# Editing a nanobody against an Oligoflexus thioredoxin family protein

The target was a thioredoxin family protein from Oligoflexus: MNEIQGSEAFQSKIIATGGSFLLDFWGPSCAPCIDLNRALEALENDYHGKLTFVKINADEEIDIATQYGIRGLPTLILIHKGKIVDRWIGVMAMATLKAKLDKALGALM

The starting nanobody, with both chains numbered sequentially rather than by an antibody scheme: QVQLVESGGGLVQPGGSLRLSCAASGFTISNHPMSWVRQAPGEGFEWVSSIYPDGRTRDGDSAKGRFTTSRDDAKNTLYLQMSNLQPEDTGVYYCATMIYNPDYGAHYSWGQGTQVTVSS

In silico complex, binder last:
């Protein structure tokens, strides 16, 4: 799972591309975030060509986290064509995560 | 119990200066990334600047060249020195940090804020 570092890369690779992205806001001291990252890595190939997973370290990318109103970790944000489509806060099981992703992608079609 | 108390805000004229303080308790500020964030009336939050445990600082675009973030570890206090203030700097200023919980993840903790008003 690719990590975005810096506002310039975020703008050029995520916002300006017109694609669909799942933003995973995490922190290295956040144990539940690490568990969610493993679940996302296990699911990532199932969404190849449909949804690109990227992680954003909220301790280092504070401006991005502030811009997206991140008040807690982990937080997932679904972006489509540079716009927020959905937001999910807190820990969740892989089955719940997959169901949310499939429902959100269905609504985009 | 974590507490953050901002102070030092007030009314200043354009071009003026203010020094904001953030007194922290319940944790040691030198062990956490500490941030200043602001909110203009009717708007979302804007990141202003941060200082990291190693003393490194990062500034948002609005702060570069005008604002300086520092801390006094002995007083457990974060500071924001603001200069050349303009009307668009008007807002409530908060200090903030991420608080980690091993079971639930993390959340931002911040204070009630201090009002800065820049008006002629």
């Amino acid at each position: 799972m690719n990590e975005i570092q810096g506002s310039e890369a975020f703008q050029s690779k995520i916002i300006a591309t017109g694609g669909s992205f799942l933003l995973d806001f995490w922190g290295p001291s956040c144990a539940p975030c690490i568990d969610l990252n493993r679940a996302l890595e296990a699911l990532e190939n199932d969404y190849h060509g449909k949804l690109t997973f990227v992680k954003i370290n909220a301790d280092e990318e504070i401006d991005i986290a502030t811009q997206y109103g991140i008040r807690g970790l982990p937080t997932l944000i679904l972006i489509h064509k540079g716009k927020i489509v959905d937001r999910w806060i807190g820990v969740m099981a892989m089955a719940t995560l997959k169901a949310k992703l499939d429902k959100a992608l269905g609504a985009l079609m | 119990q974590v507490q953050l108390v901002e102070s030092g805000g007030g009314l200043v004229q354009p071009g003026g200066s203010l020094r904001l303080s953030c007194a922290a308790s319940g944790f040691t500020i030198s062990n956490h990334p500490m941030s200043w964030v602001r909110q203009a009336p009717g708007e979302g939050f804007e990141w202003v600047s941060s200082i990291y445990p190693d003393g490194r600082t990062r500034d948002g675009d609005s702060a570069k060249g005008r604002f300086t973030t520092s801390r006094d570890d002995a007083k457990n206090t974060l500071y924001l020195q603001m200069s050349n203030l303009q009307p668009e700097d008007t807002g409530v200023y908060y200090c903030a940090t991420m608080i980690y919980n091993p079971d639930y993840g993390a959340h931002y903790s911040w204070g009630q804020g201090t009002q800065v008003t820049v008006s002629s």

All structures and effects on binding described here were computed, and none has been tested by experiment.

1. With N101D/D103I/G105Y in CDR3, the binder ranked below the starting design, the initial reference, in predicted binding. All three original residues had only grazed the target, around P32. D101 made no steady contact, I103 stayed marginal, and Y105 packed against target L73. Binder A106 also gained packing on target C30, and binder Y108 a hydrogen bond to the backbone of target A58. These added contacts did not explain the decline, and the edits were dropped.

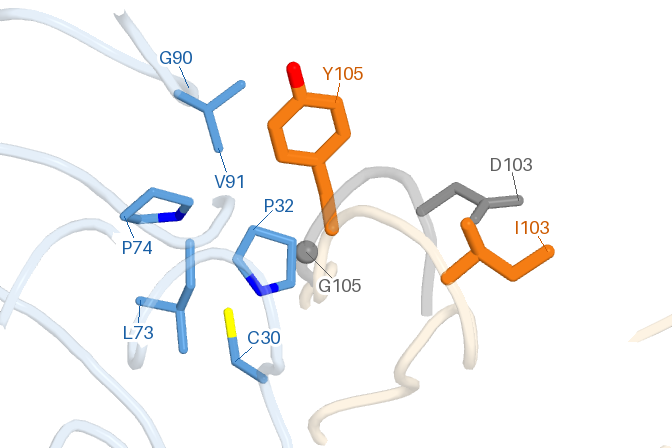
Binder edits G105Y and D103I near target C30, P32 and L73, with old side chains in gray, new ones in orange and target residues in blue. These views use one predicted model apiece and draw its polar contacts as dashes; only those that persist from model to model count as bonds in the text.

2. According to the prediction, Y100F/G105N/A106V made the binder far worse at holding the target. In the reference, Y100 lay against target S29 and C30 and hydrogen-bonded to D59, while A106 packed on target L73 and paired with it backbone to backbone. Phenylalanine lacks the tyrosine hydroxyl, and valine adds a branch close to the main chain. Either could have mattered, as could the loss of a flexible glycine, but the model could not place this binder reliably and the edits could not be separated.

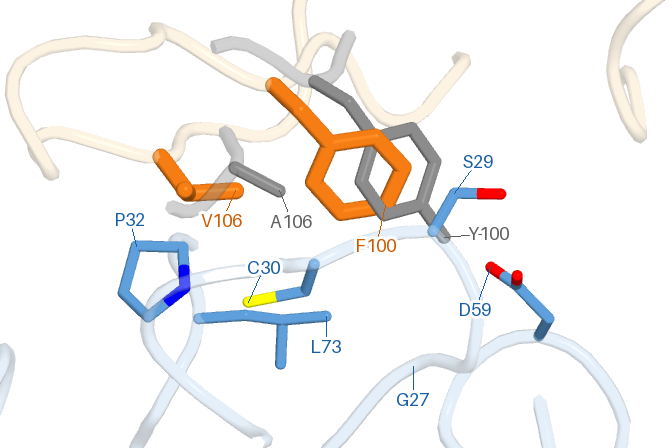
Y100F and A106V in the binder, with target S29, C30, D59 and L73.

3. Given Y100W alone, the binder was expected to bind far less readily. No trustworthy complex emerged, so the new contacts could not be read. Tryptophan is aromatic too, but it is larger and puts its hydrogen-bond donor elsewhere. I would infer that the site formed by target S29, C30 and D59 suited the particular shape and polarity of tyrosine.

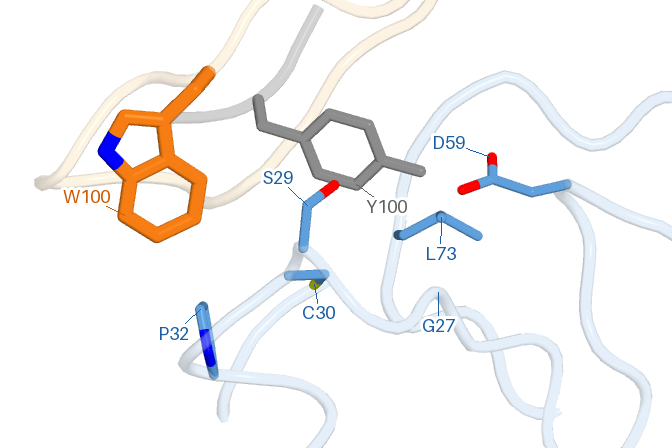
Y100W in the binder, beside target S29, C30 and D59.

4. S35D in CDR1, combined with R56L/R58K in CDR2, greatly weakened predicted binding. S35 had just brushed target I62, R56 had formed a salt bridge with target E60, and R58 had hydrogen-bonded to the E60 backbone. The new design had no dependable binding geometry. Removing a positive charge and adding a negative one may have been unfavorable opposite target D59, E60 and D63, although no single edit could be blamed.

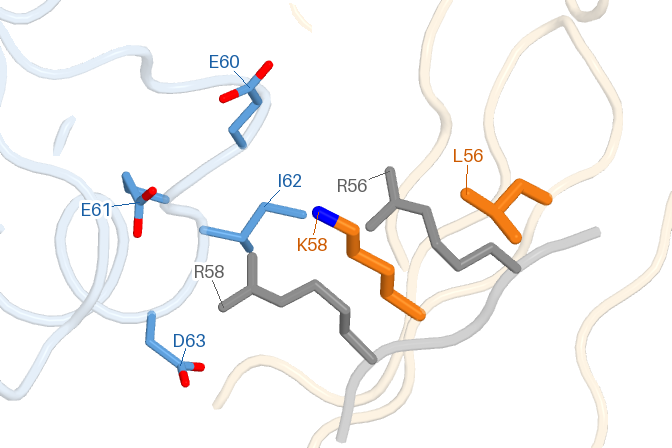
Binder edits R58K and R56L, with target E60, E61, I62 and D63.

5. With A106H, the binder fell far below the reference in predicted binding, and its position on the target became uncertain. The alanine had held its main chain against that of target L73, in the manner of paired β-strands. Such a close approach can leave little space for a side chain, and an imidazole ring was probably too much.

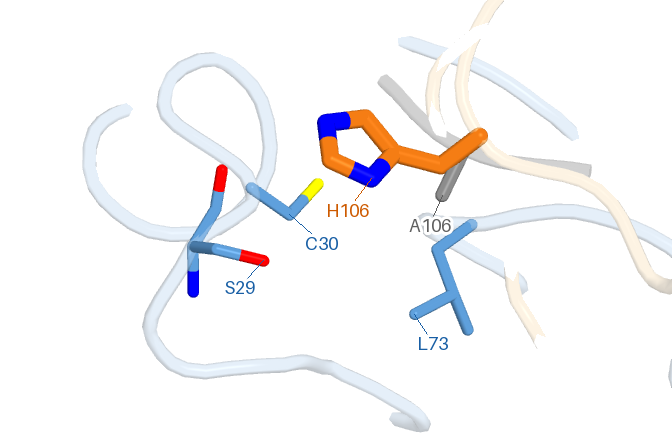
A106H in the binder, next to target S29, C30 and L73.

6. The prediction for A106L was also a far poorer hold on the target, again without a convincing placement. Leucine might seem a natural partner for target L73, yet it fared as badly as the more polar histidine. Together, the two single edits pointed to size as the likely limit at position 106.

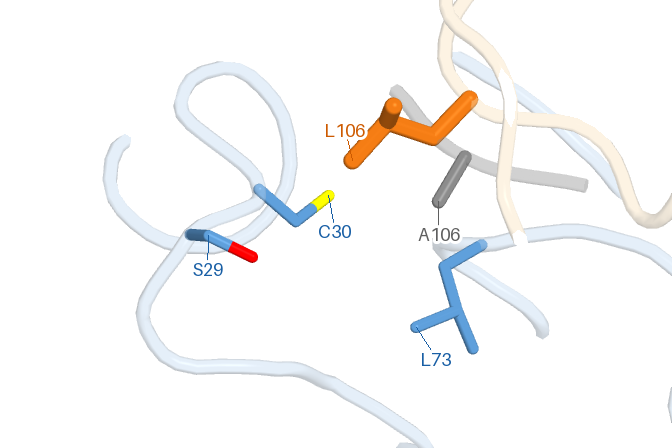
A106L in the binder, with target S29, C30 and L73.

7. Carrying R58K/Y100S/Y108I, the binder was predicted to bind less readily. Besides altering the residue that met the backbone of target E60, this design removed two aromatic rings from CDR3. One was Y100, and the other was Y108, which had packed on target R71 and shared a main-chain hydrogen bond with it. Losing those surfaces was a plausible cost, but the modeled complex was too uncertain to show it.

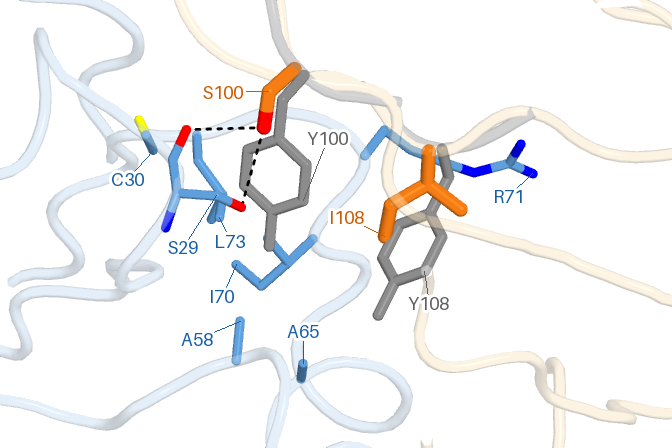
Binder edits Y100S and Y108I, with target S29, C30, I70, R71 and L73.

8. S35W/G105W/H107Q weakened binding in the model. W35 packed on target I62, which the serine had scarcely reached, but framework residue W47 lost its contact with target T66. W105 only skimmed target P32 and L73, and Q107 stayed as loosely associated with target R71 and G72 as the histidine had been. The added bulk may have shifted the binder on the target, though the responsible edit was not isolated.

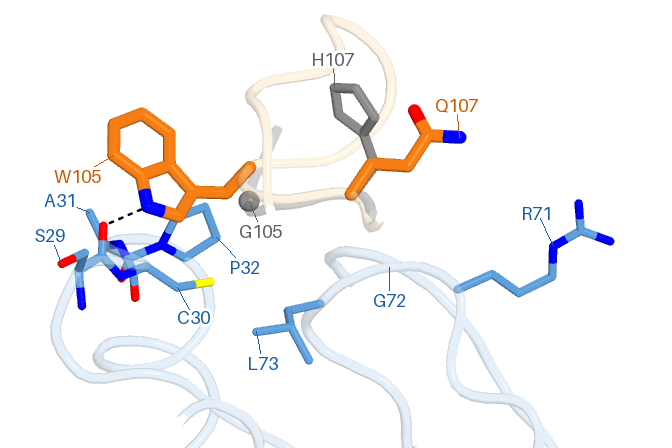
G105W and H107Q in the binder, near target P32, R71, G72 and L73.

9. With Y104F, the binder ranked alongside the reference in predicted binding. Both rings made only glancing contact with target P32 and L73, so the hydroxyl apparently contributed little at this CDR3 position. The starting design remained the reference.

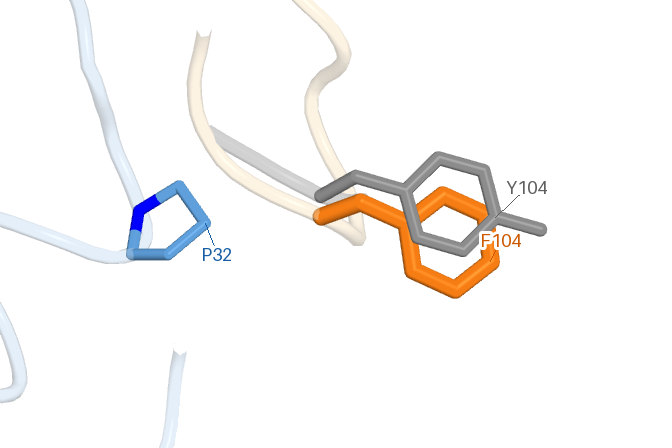
Y104F in the binder, beside target P32.

10. By the prediction, Y100P/A106W/Y108W left the binder far worse at holding the target. No credible complex was obtained. The edits struck the CDR3 residues that had met target S29, C30, L73 and R71. Proline removed the ring at 100 and constrained the backbone, while tryptophan at 106 was larger than either residue that had failed there alone. The effect of Y108W could not be judged in that company.

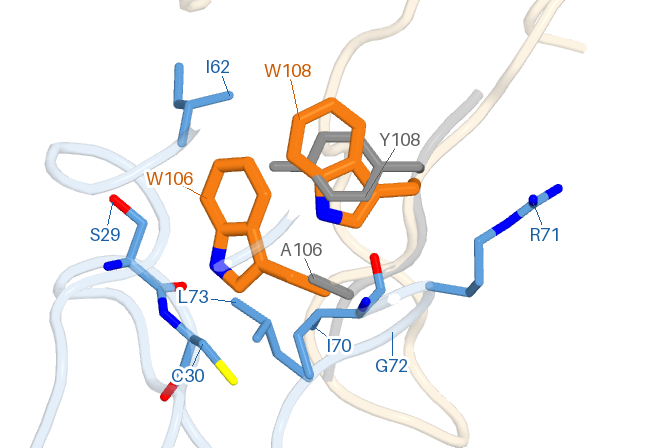
Binder edits A106W and Y108W, with target C30, R71, G72 and L73.

11. With M98Y in CDR3, the binder was expected to bind far more readily. Methionine had packed only on target L73. Tyrosine kept that contact, extended the packing to target A58 and hydrogen-bonded to the backbone of target I70. A rigid ring with a polar tip seems to have suited this spot, covering nonpolar surface while satisfying a main-chain group. This design became the reference.

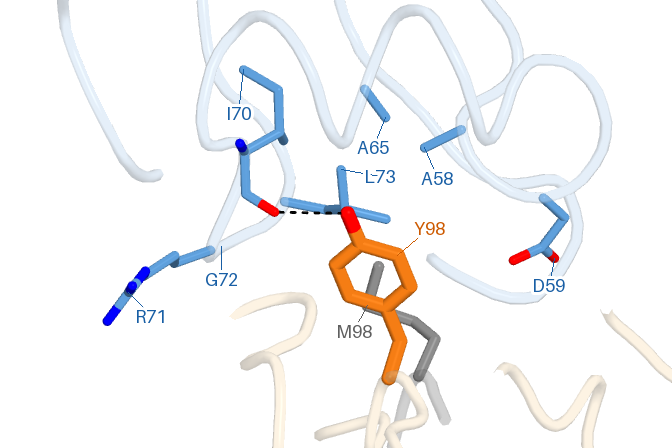
M98Y in the binder, among target A58, I70, G72 and L73.

12. R58K, now made alone on the Y98 background, strengthened predicted binding. Lysine kept the hydrogen bond to the backbone of target E60 and added a salt bridge to its side chain. Binder Y52 also gained packing on E60, while W47 lost its contact with target T66. The compact ammonium group was evidently better placed than the guanidinium to engage the glutamate. R58K was carried forward, and its presence in designs 4 and 7 showed how a useful edit can be hidden in a poor combination.

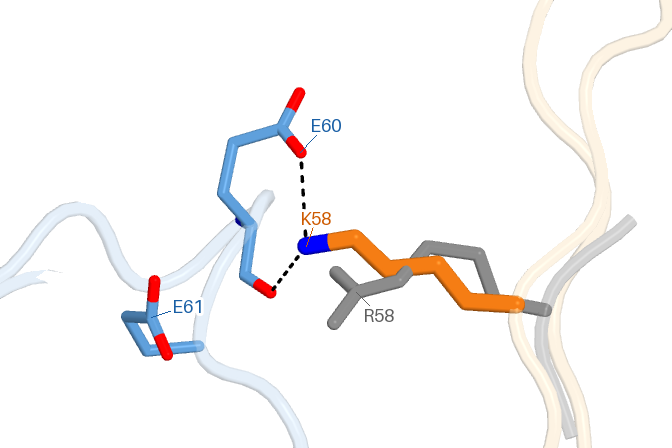
R58K in the binder, facing target E60 and E61.

13. With H107R, the binder stayed about level with the reference in predicted binding. Arginine, like histidine, barely reached target R71 and G72, which suggested that this side chain lay largely outside the interface. Binder W47 regained its packing on target T66 without evident benefit, and the edit was not kept.

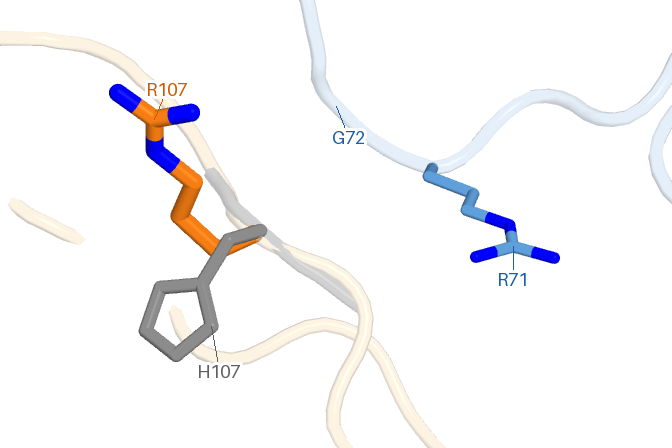
H107R in the binder, near target R71 and G72.

14. According to the model, D103Y made the binder no better or worse at holding the target. Aspartate and tyrosine both stayed at the fringe of target P32 and V91. Exchanging a charge for a ring presumably mattered little because neither was pressed against the target, and the reference was unchanged.

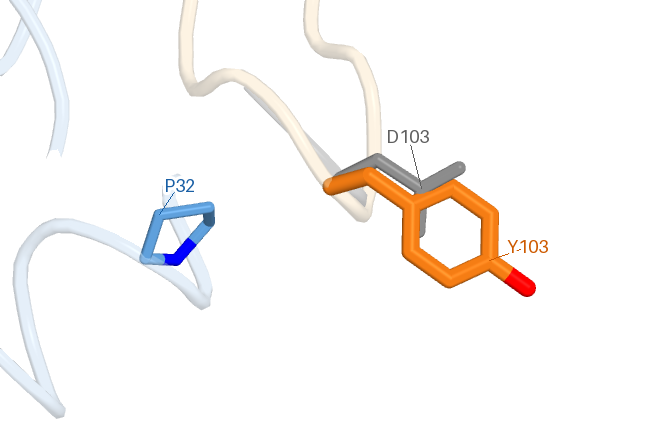
D103Y in the binder, with target P32.

15. Bearing Y52W/K58N/D103Y, the binder was predicted to bind less readily. W52 preserved the hydrogen bond that Y52 made to the backbone of target D59, while its packing moved from D59 and E60 to E60 and I62. The short, neutral N58 lost both of the lysine's interactions with target E60, and Y103 remained peripheral. Since D103Y alone had been neutral, the CDR2 edits were the likely cause. I would suspect K58N first, though it was not tested separately.

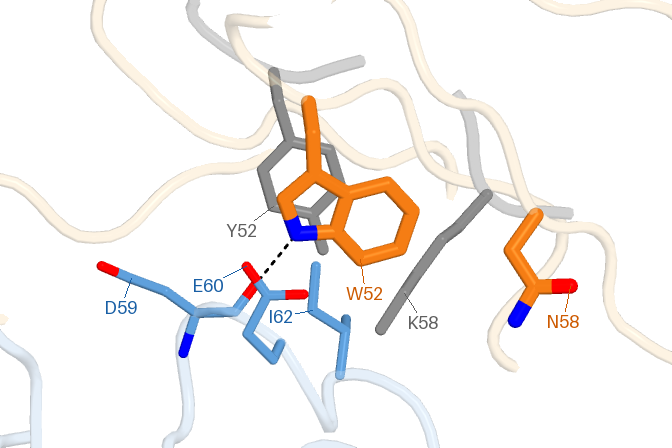
Binder edits Y52W and K58N, with target D59, E60 and I62.

16. P33L/N101Y/Y104S strengthened computed binding. In CDR1, proline had packed on target D59, and leucine extended that contact to I62. Y101 and S104 remained marginal near target P32. Binder W47 recovered its packing on target T66, whereas Y52 lost its packing on target D59 and E60, and R56 lost its salt bridge to E60. The new hydrophobic contact made P33L the most plausible contributor, but the edits were only tested together, and all three entered the reference.

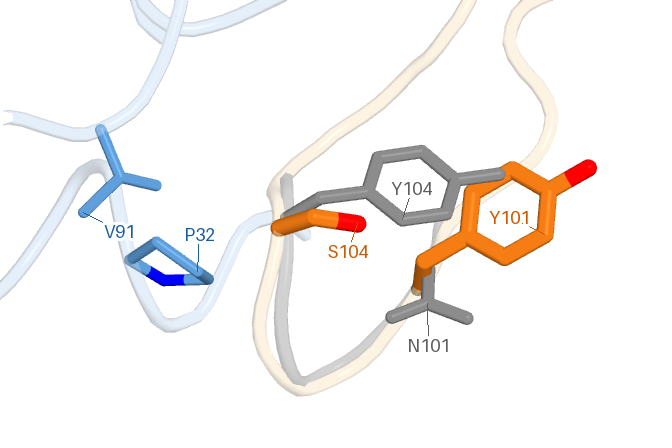
Y104S and N101Y in the binder, near target P32 and V91.

17. With G105Y, the binder ranked about even with the reference in predicted binding. Where glycine had hardly touched the target, tyrosine packed on target G72, I89 and G90. However, binder Y98 lost its hydrogen bond to target I70, and A106 lost its packing on target L73. Gains at the edge appeared to be offset by losses at the center, and the edit was not kept.

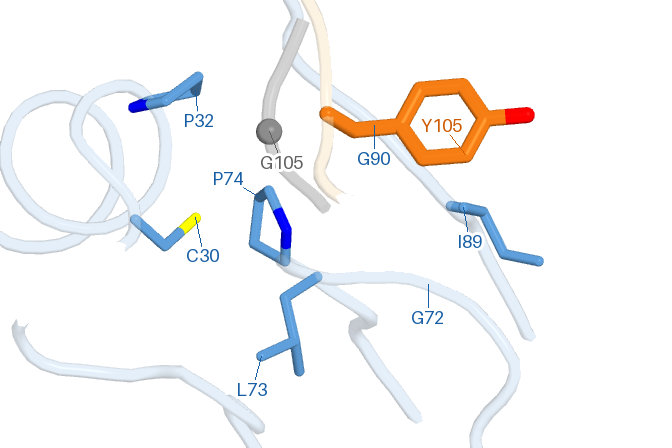
G105Y in the binder, with target G72, L73, I89 and G90.

The best overall was design 16, which carried P33L/R58K/M98Y/N101Y/Y104S. It had a confidently modeled interface and ranked far above the start in predicted binding.

Its sequence was: QVQLVESGGGLVQPGGSLRLSCAASGFTISNHLMSWVRQAPGEGFEWVSSIYPDGRTKDGDSAKGRFTTSRDDAKNTLYLQMSNLQPEDTGVYYCATYIYYPDSGAHYSWGQGTQVTVSS

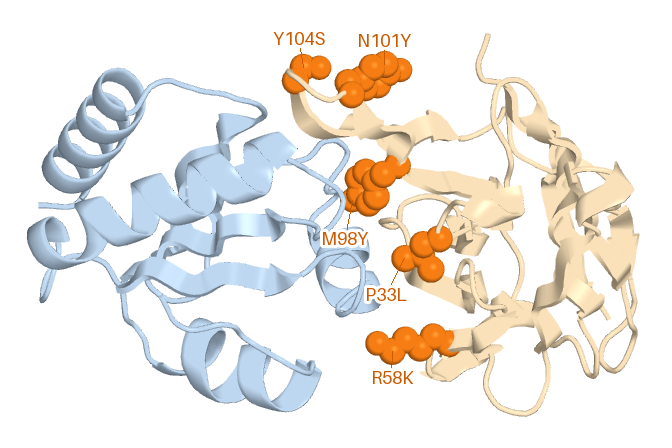
The whole final complex, with the target in pale blue, the binder in pale orange and the side chains that differ from the start as orange spheres.

For this target, the predictions favored a CDR3 laid along the loop from I70 to L73, with binder A106 and Y108 making main-chain hydrogen bonds to target L73 and R71, and binder Y108 and W110 packing on R71. Position 106 was best left as the small alanine. Position 98 favored tyrosine, which in the final model packed on target G72 and L73 and bonded to the I70 backbone. Position 100 favored its original tyrosine against target S29 and C30, although the hydrogen bond to D59 was absent from the final model.

Around target D59 to T66, the predictions favored lysine at binder position 58 to pair with E60. Binder Y52 bonded to the D59 backbone, W47 covered target I62, D63 and T66, and leucine at 33 was probably helpful against I62. The changes to avoid were bulk at 106, replacement of Y100 and, less certainly, removal of positive charge opposite E60. Single edits at binder positions 103, 104, 105 and 107 brought no predicted gain, even when they added contacts.